# Mutating a minibinder against an Rv0428c-like SH3 domain

The target is the histone acetyltransferase Rv0428c-like SH3 domain-containing protein from Propionibacteriales.

Target sequence: MQLTPAHLGERVVVRRILPGESGPSGGPAMTDVLGVLEEWGQDTIRVRRADGLLVEIALADAVSGKPIPPPPQPHRRRRPAPE

Starting binder: MTEEELWNELIDLMIKLQEEGDEEEIEEAKRVYHEMKRMGDEATRELLEEFKDWLEEAFGEEL

Backbone model:
């Protein structure tokens, strides 16, 4: 996992195992959780989703994680392809 | 590409396009999005919806 406590306060995505659920192939079910990394505890992290929900994820269940940027501003930043 | 590789590439493109993006990078982002959506992994559903909304609002694309 690429996330560390240094990412506190940053927007992240965490792929986590869903406890007690099975995925399509019989392994554990997983889902991606997007939001702001608000807490880094001893055994858990907490991610605040955009709808305000605080999701607690056991570190043992966190398969992958990366920081992600906030959504872009409504103003477009498009540049033409190099000629 | 595996689903994991596509997942990472999608996020890297999101980061890159936040600062600047050209048409080739935008088209690559669309390709990665459609490939991941074709795979139909429920785990990525919310990430893909956000990326879709982001790309459409930022660049006027239709996905």
């Amino acid at each position: 996992m690429q996330l560390t406590p240094a990412h506190l306060g940053e927007r992240v995505v965490v792929r986590r195992i869903l406890p007690g659920e099975s995925g399509p192939s019989g392994g554990p079910a997983m889902t991606d959780v997007l939001g702001v990394l608000e807490e880094w505890g001893q055994d858990t992290i907490r991610v605040r989703r955009a709808d305000g929900l605080l999701v607690e994820i056991a570190l043992a269940d966190a398969v992958s994680g990366k920081p992600i940027p906030p959504p872009p501003q409504p103003h477009r930043r498009r540049r033409p392809a190099p000629e | 590409m595996t689903e994991e590789e596509l997942w990472n590439e999608l996020i890297d493109l999101m980061i890159k396009l936040q600062e600047e993006g050209d048409e080739e990078e935008i088209e690559e982002a669309k390709r990665v999005y459609h490939e991941m959506k074709r795979m139909g992994d429920e785990a990525t559903r919310e990430l893909l919806e956000e990326f879709k909304d982001w790309l459409e609002e930022a660049f006027g694309e239709e996905l």

Every structure and binding outcome here comes from computation rather than experiment.

Candidate 1. How does A to Q at binder position 58, in helix 3, affect predicted binding? Result: it is essentially unaltered. A58 only grazes the target's H75 and R76, and the longer, polar glutamine finds no lasting partner. The starting design remains the running best.

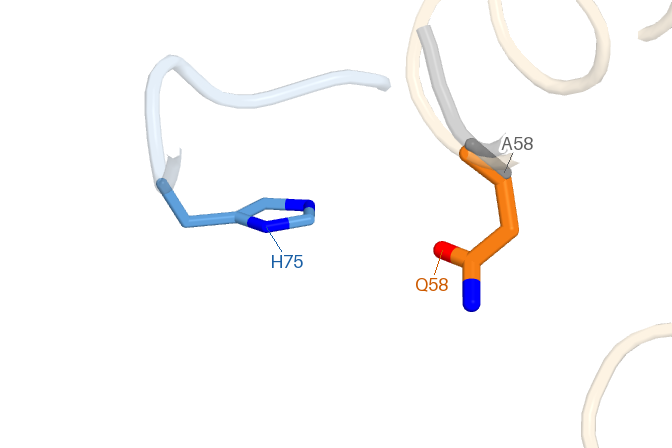
A to Q at position 58 near target H75, with the old binder laid onto the new pose; in close-ups the old side chain is gray, the new one orange and target residues blue. Each close-up shows one of several predicted models, with close polar atoms joined by dashes; the text goes by what most predictions agree on, which may be fewer bonds.

Candidate 2. Is N to S at position 8, in helix 1, bad news for binding? Result: the prediction is neither good nor bad. N8 brushes the target's Q2 and K66, whereas serine hydrogen-bonds to K66. Such bonds may merely replace bonds to water, and the mutation is not kept.

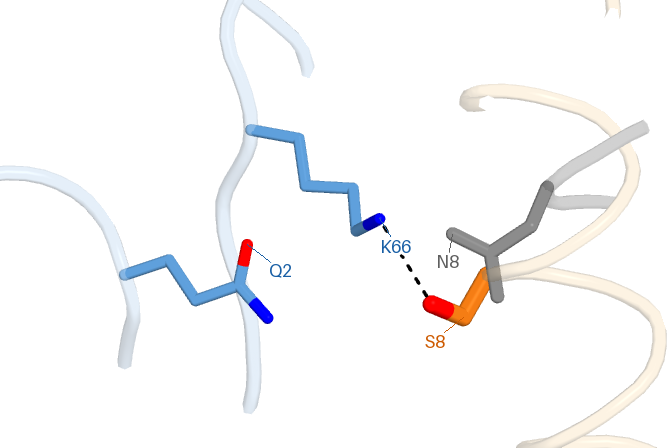
N to S at position 8, with target Q2 and K66.

Candidate 3. What affinity change is expected from N to S at position 8 together with I to R at position 15, both in helix 1? Result: none to speak of. Serine again bonds to the target's K66. Arginine rests against the target's P69 as isoleucine does, probably through its hydrocarbon stem. Neither mutation is kept.

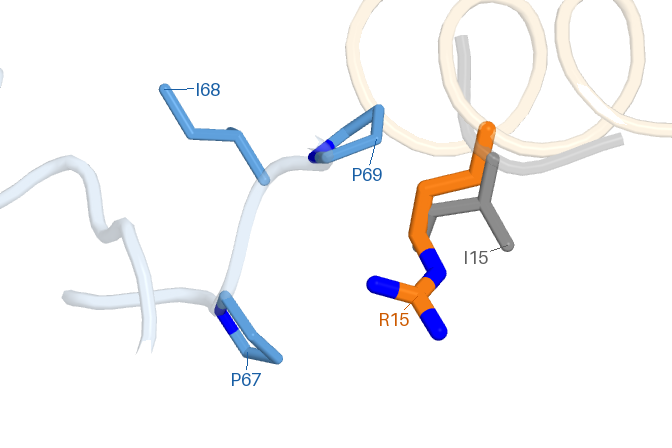
I to R at position 15, with target P67, I68 and P69.

Candidate 4. Do E to D at position 20 (helix 1) and E to P at position 46 (helix 3) make a stronger binder than the running best? Result: no, a predicted equivalent. Position 20 loses a faint contact with the target's R79, and proline trades a salt bridge to R49 for contact with D32. Meanwhile binder T44 bonds to target D32, and binder W54 meets target P69. Gains and losses may cancel, and the pair is dropped.

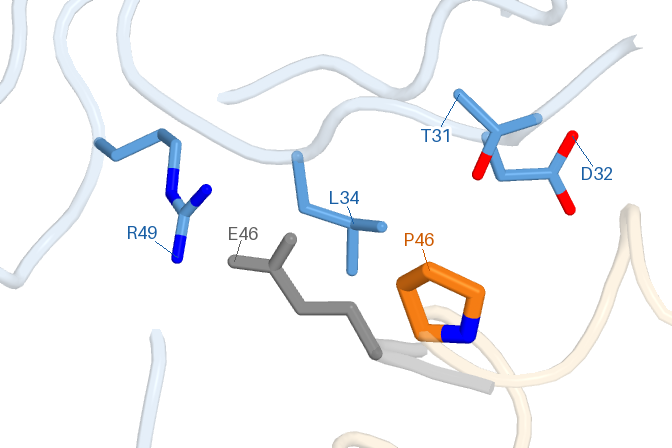
E to P at position 46, with target T31, D32, L34 and R49.

Candidate 5. Do E to D at position 50 and A to E at position 58, both in helix 3, improve the fit to the target? Result: yes, predicted binding improves. The shorter aspartate retains the salt bridge to the target's R11 and the contact with L34, while E58 lightly touches P72 and Q73. The pose shifts, moving binder W54 from target P72 to P69. The helix may sit better, but this comparison cannot divide the credit. This candidate becomes the running best.

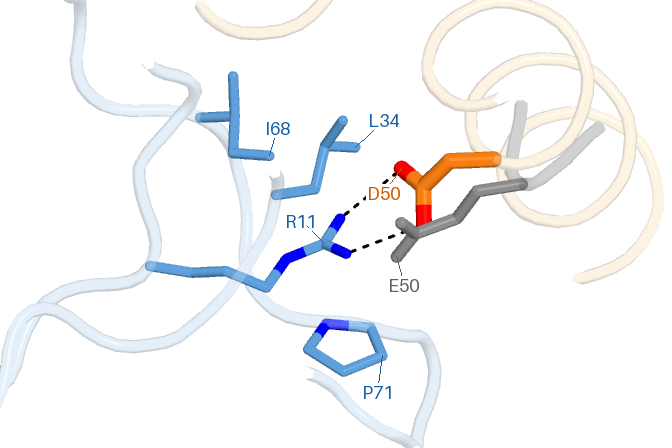
E to D at position 50, with target R11, L34, I68 and P71.

Candidate 6. Could you tell me whether I to M at position 11 (helix 1) and A to N at position 43 (helix 3) improve affinity? Result: no, predicted affinity drops. I11 nestles among the target's V13, K66 and I68, but methionine keeps only K66. N43 preserves alanine's contacts with target M30 and D32, adds T31 and bonds to the M30 backbone, while binder M14 reaches target I68. Lost hydrophobic contact at 11 is a plausible cause, though either mutation could be responsible. Both are discarded.

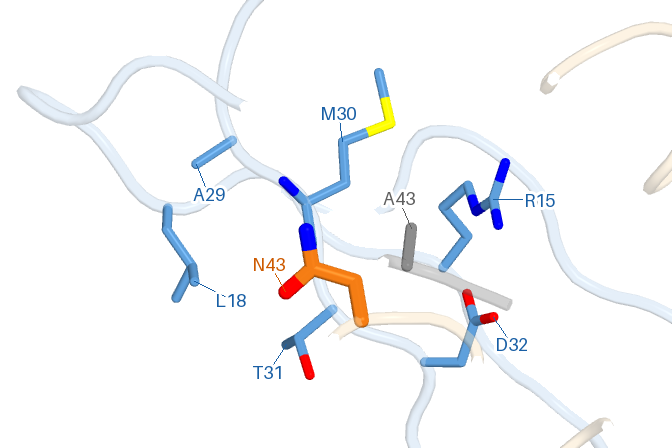
A to N at position 43, with target residues including M30, T31 and D32.

Candidate 7. What does I to F at position 11 do to binding? Result: predicted binding suffers. Phenylalanine reaches the same target residues, V13, K66 and I68, but neighbouring binder D12 loses its salt bridge to K66. Taken with the methionine candidate, this suggests a site suited to a compact, branched side chain. I11 stays.

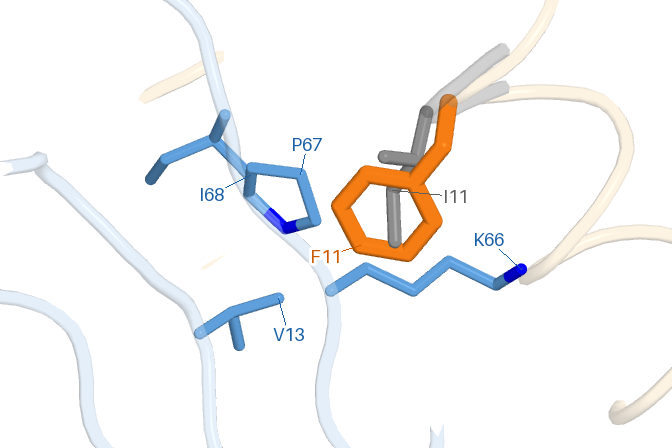
I to F at position 11, with target V13, K66, P67 and I68.

Candidate 8. Is I to M at position 15 bad news for binding? Result: no, the prediction is good news. In the running best, I15 only skims the target's P67 and P69. Methionine settles against I68 and P69, and binder W54 regains target P72. A long, flexible, uncharged side chain seems to cover this nonpolar surface better. The running best now includes M15.

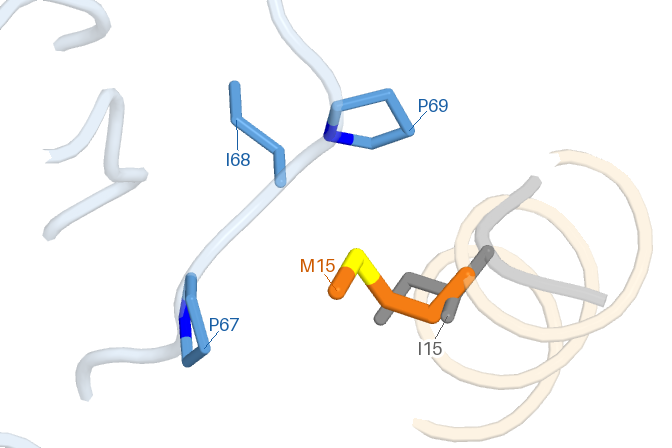
I to M at position 15, with target P67, I68 and P69.

Candidate 9. What affinity change is expected from W to V at position 7 with N to D at position 8, both in helix 1? Result: a large decrease. W7 spreads across the target's V13, R15, D32, S64 and K66 and hydrogen-bonds to D32, whereas valine scarcely reaches R15. D8 also loses the bond that N8 now makes to K66. Removing the broad indole ring is the likelier cause, although it is not tested alone. Neither mutation is kept.

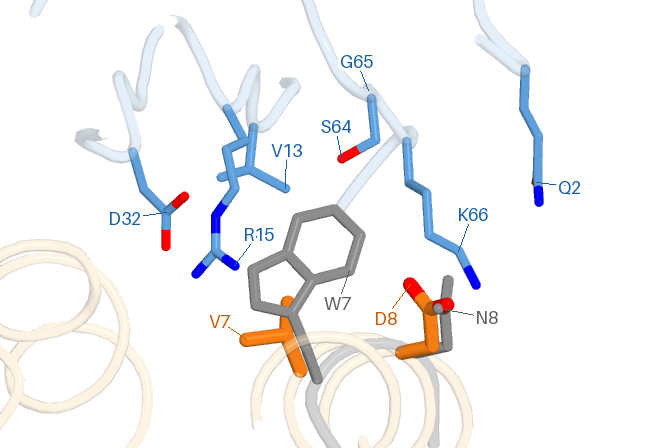
W to V at position 7 and N to D at position 8, with target residues including V13, R15, D32 and K66.

Candidate 10. Does M to W at position 14, in helix 1, give a stronger binder than the running best? Result: no, the two are predicted to be equivalent. Tryptophan keeps the target's P69 and adds I68, and binder W54 bonds to the backbone of target P70. Target V13 gains binder L47 as a partner but loses I11. The extra bulk appears to redistribute contacts without net benefit, so M14 stays.

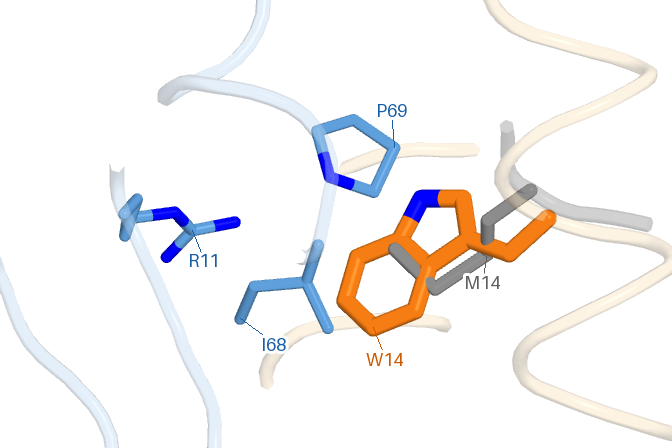
M to W at position 14, with target R11, I68 and P69.

Candidate 11. Does D to E at position 50 improve the fit? Result: no, predicted binding worsens. Both acids pair with the target's R11 and lean on L34, so the contacts do not explain the difference. This reversal does isolate position 50, suggesting that the shorter acid contributed to the gain in candidate 5. D50 stays.

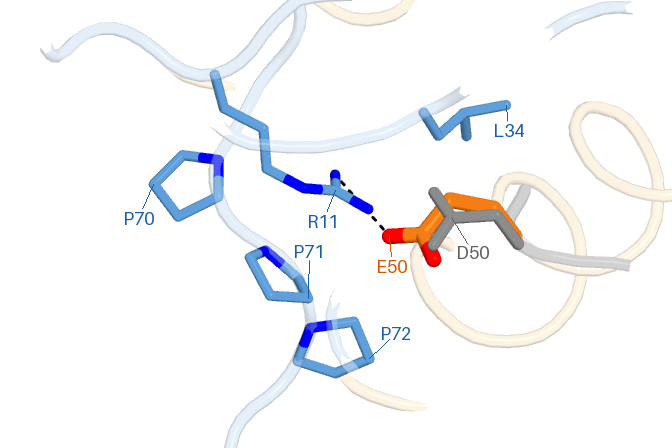
D to E at position 50, with target R11, L34, P70, P71 and P72.

Candidate 12. Could you say whether W to S at position 7 and T to H at position 44 (helix 3) improve affinity? Result: no, predicted affinity drops sharply. Serine offers a hydrogen bond to the target's R15 in place of tryptophan's broad coverage, and binder N8 loses its bond to target K66. H44 bonds to target D32, which threonine only brushes. As in candidate 9, a large loss accompanies a small residue at 7, which points to the missing ring. The pair is discarded.

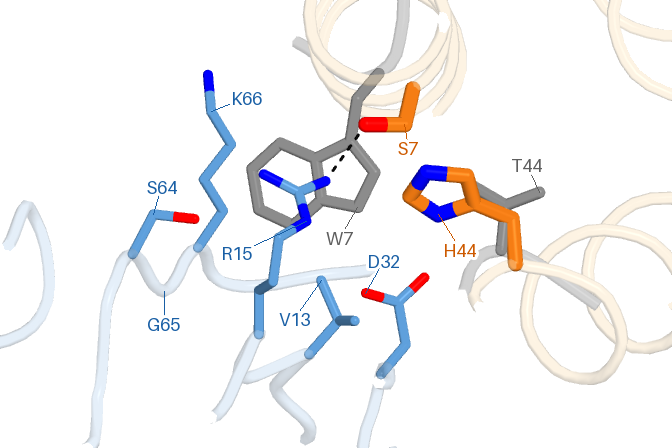
W to S at position 7 and T to H at position 44, with target residues including V13, R15, D32 and K66.

Candidate 13. How does E to K at position 3, in helix 1, affect binding? Result: predicted binding is about the same. Reversing the charge removes a salt bridge to the target's R15, and lysine finds no replacement. That bridge, near the end of the helix, apparently contributes little. The running best is unchanged.

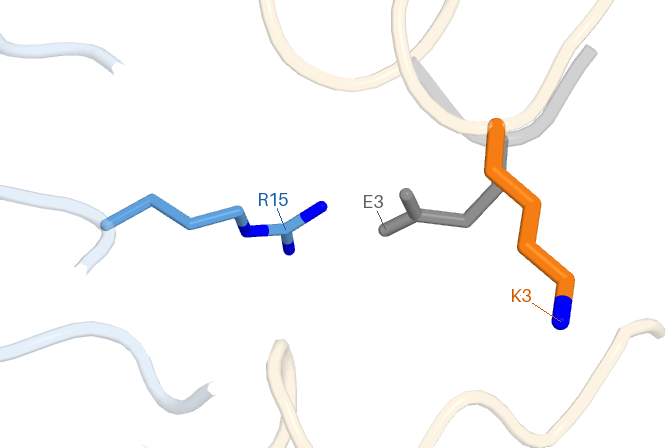
E to K at position 3, with target R15.

Candidate 14. Are L to I at position 17 and Q to N at position 18, both in helix 1, bad news for binding? Result: no, the prediction is good news. Position 17 has no persistent target contact before or after, and N18 lies against the target's P69 as Q18 does. The contacts neither explain the gain nor single out a mutation. Both enter the running best.

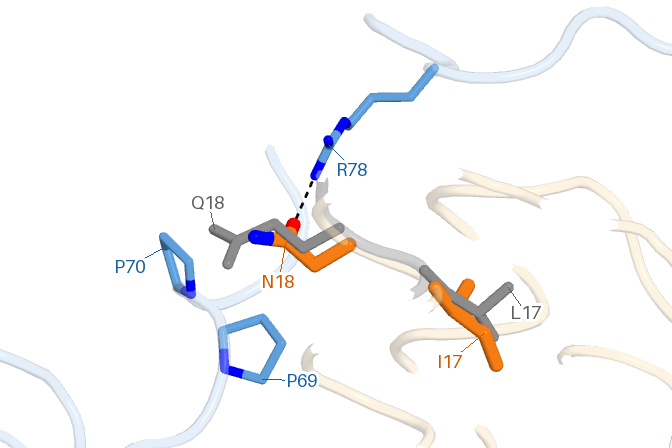
Q to N at position 18 and L to I at position 17, with target P69, P70 and R78.

Candidate 15. What affinity change is expected from E to M at position 4 (helix 1) with E to Y at position 57 (helix 3)? Result: nothing appreciable. M4 reaches the target's R15, where glutamate has no lasting contact, and Y57 rests on P72 as E57 does. Binder T44 also bonds to target D32. These additions may be too exposed to matter, and the pair is dropped.

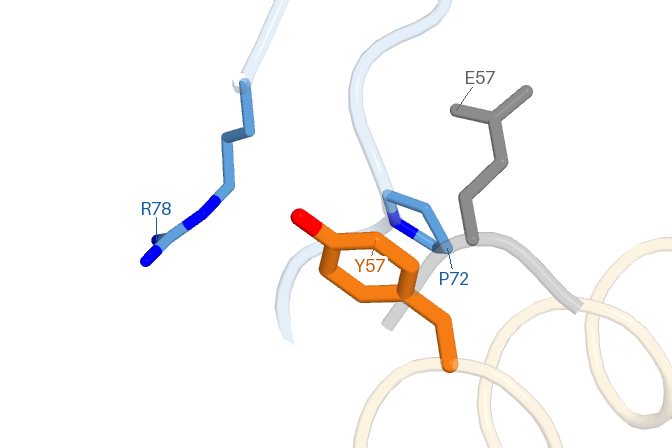
E to Y at position 57, with target P72 and R78.

Candidate 16. Do M to W at position 14 and F to M at position 59 (helix 3) give a stronger binder than the running best? Result: no, a predicted equivalent. W14 again adds the target's I68, with the same new contacts for binder L47 and W54. M59 lies against target R79, whereas F59 only grazes R78 and R79, but binder A43 loses target M30. Contacts again seem to be exchanged without benefit, and neither mutation is kept.

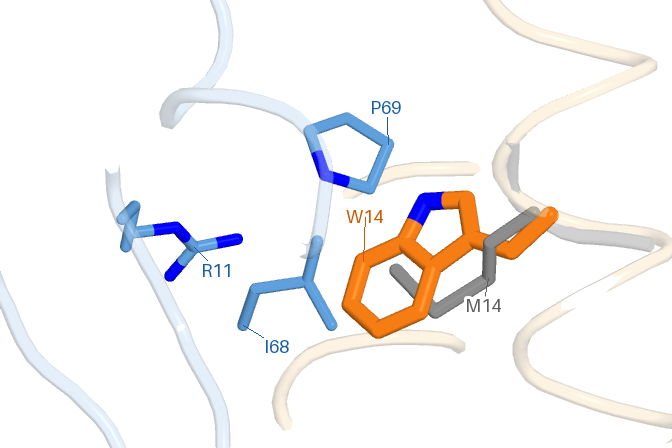
M to W at position 14, with target R11, I68 and P69.

Candidate 17. Does E to K at position 56, in helix 3, improve the fit? Result: no, predicted binding is essentially unchanged. Neither side chain holds any contact with the target, which probably explains why the charge reversal is tolerated. E56 stays.

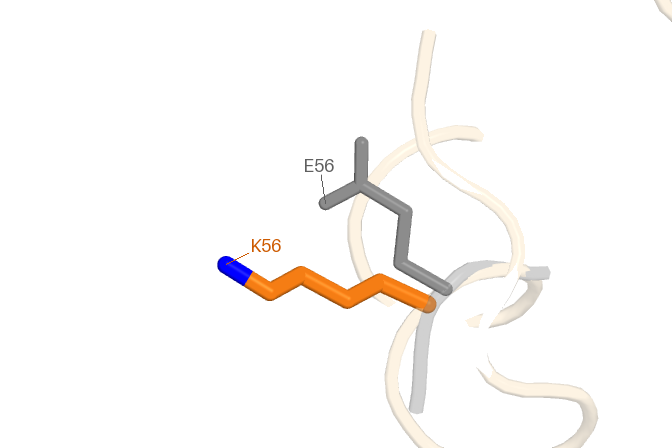
E to K at position 56, with no target residue close enough to be drawn.

The best design is candidate 14, with a confidently modelled interface and far better predicted binding than the start. It carries I to M at position 15, L to I at 17, Q to N at 18, E to D at 50 and A to E at 58.

Final binder: MTEEELWNELIDLMMKINEEGDEEEIEEAKRVYHEMKRMGDEATRELLEDFKDWLEEEFGEEL

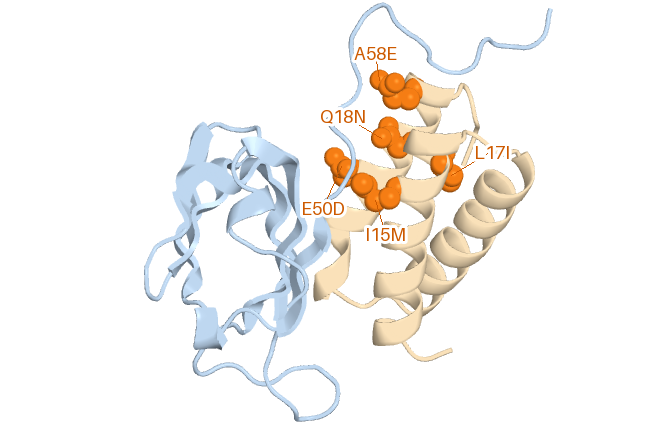
The final complex, with the target pale blue, the binder pale orange and the side chains that differ from the start as orange spheres.

On the target's strands, the predictions favor a large aromatic residue at binder position 7, where tryptophan spans target V13, R15, D32, S64 and K66. They favor compact isoleucine at 11, against target V13 and K66, and aspartate over glutamate at 50, facing target R11 and L34. Binder N8 and D12 supply polar partners for target K66, while binder A43 pairs backbone to backbone with target D32.

Along the target's proline-rich loop, they favor flexible, nonpolar methionine at 15, covering I68 and P69. Binder M14, N18 and W54 also meet P69, and W54, E57 and E58 meet P72. The I17 and N18 pair is favored, for reasons that remain unclear.

The predictions argue against small residues at 7, an aromatic ring at 11 and a longer acid at 50. Extra bulk at 14 and positive charge at 3 or 56 bring no predicted gain, and added hydrogen bonds do not reliably help.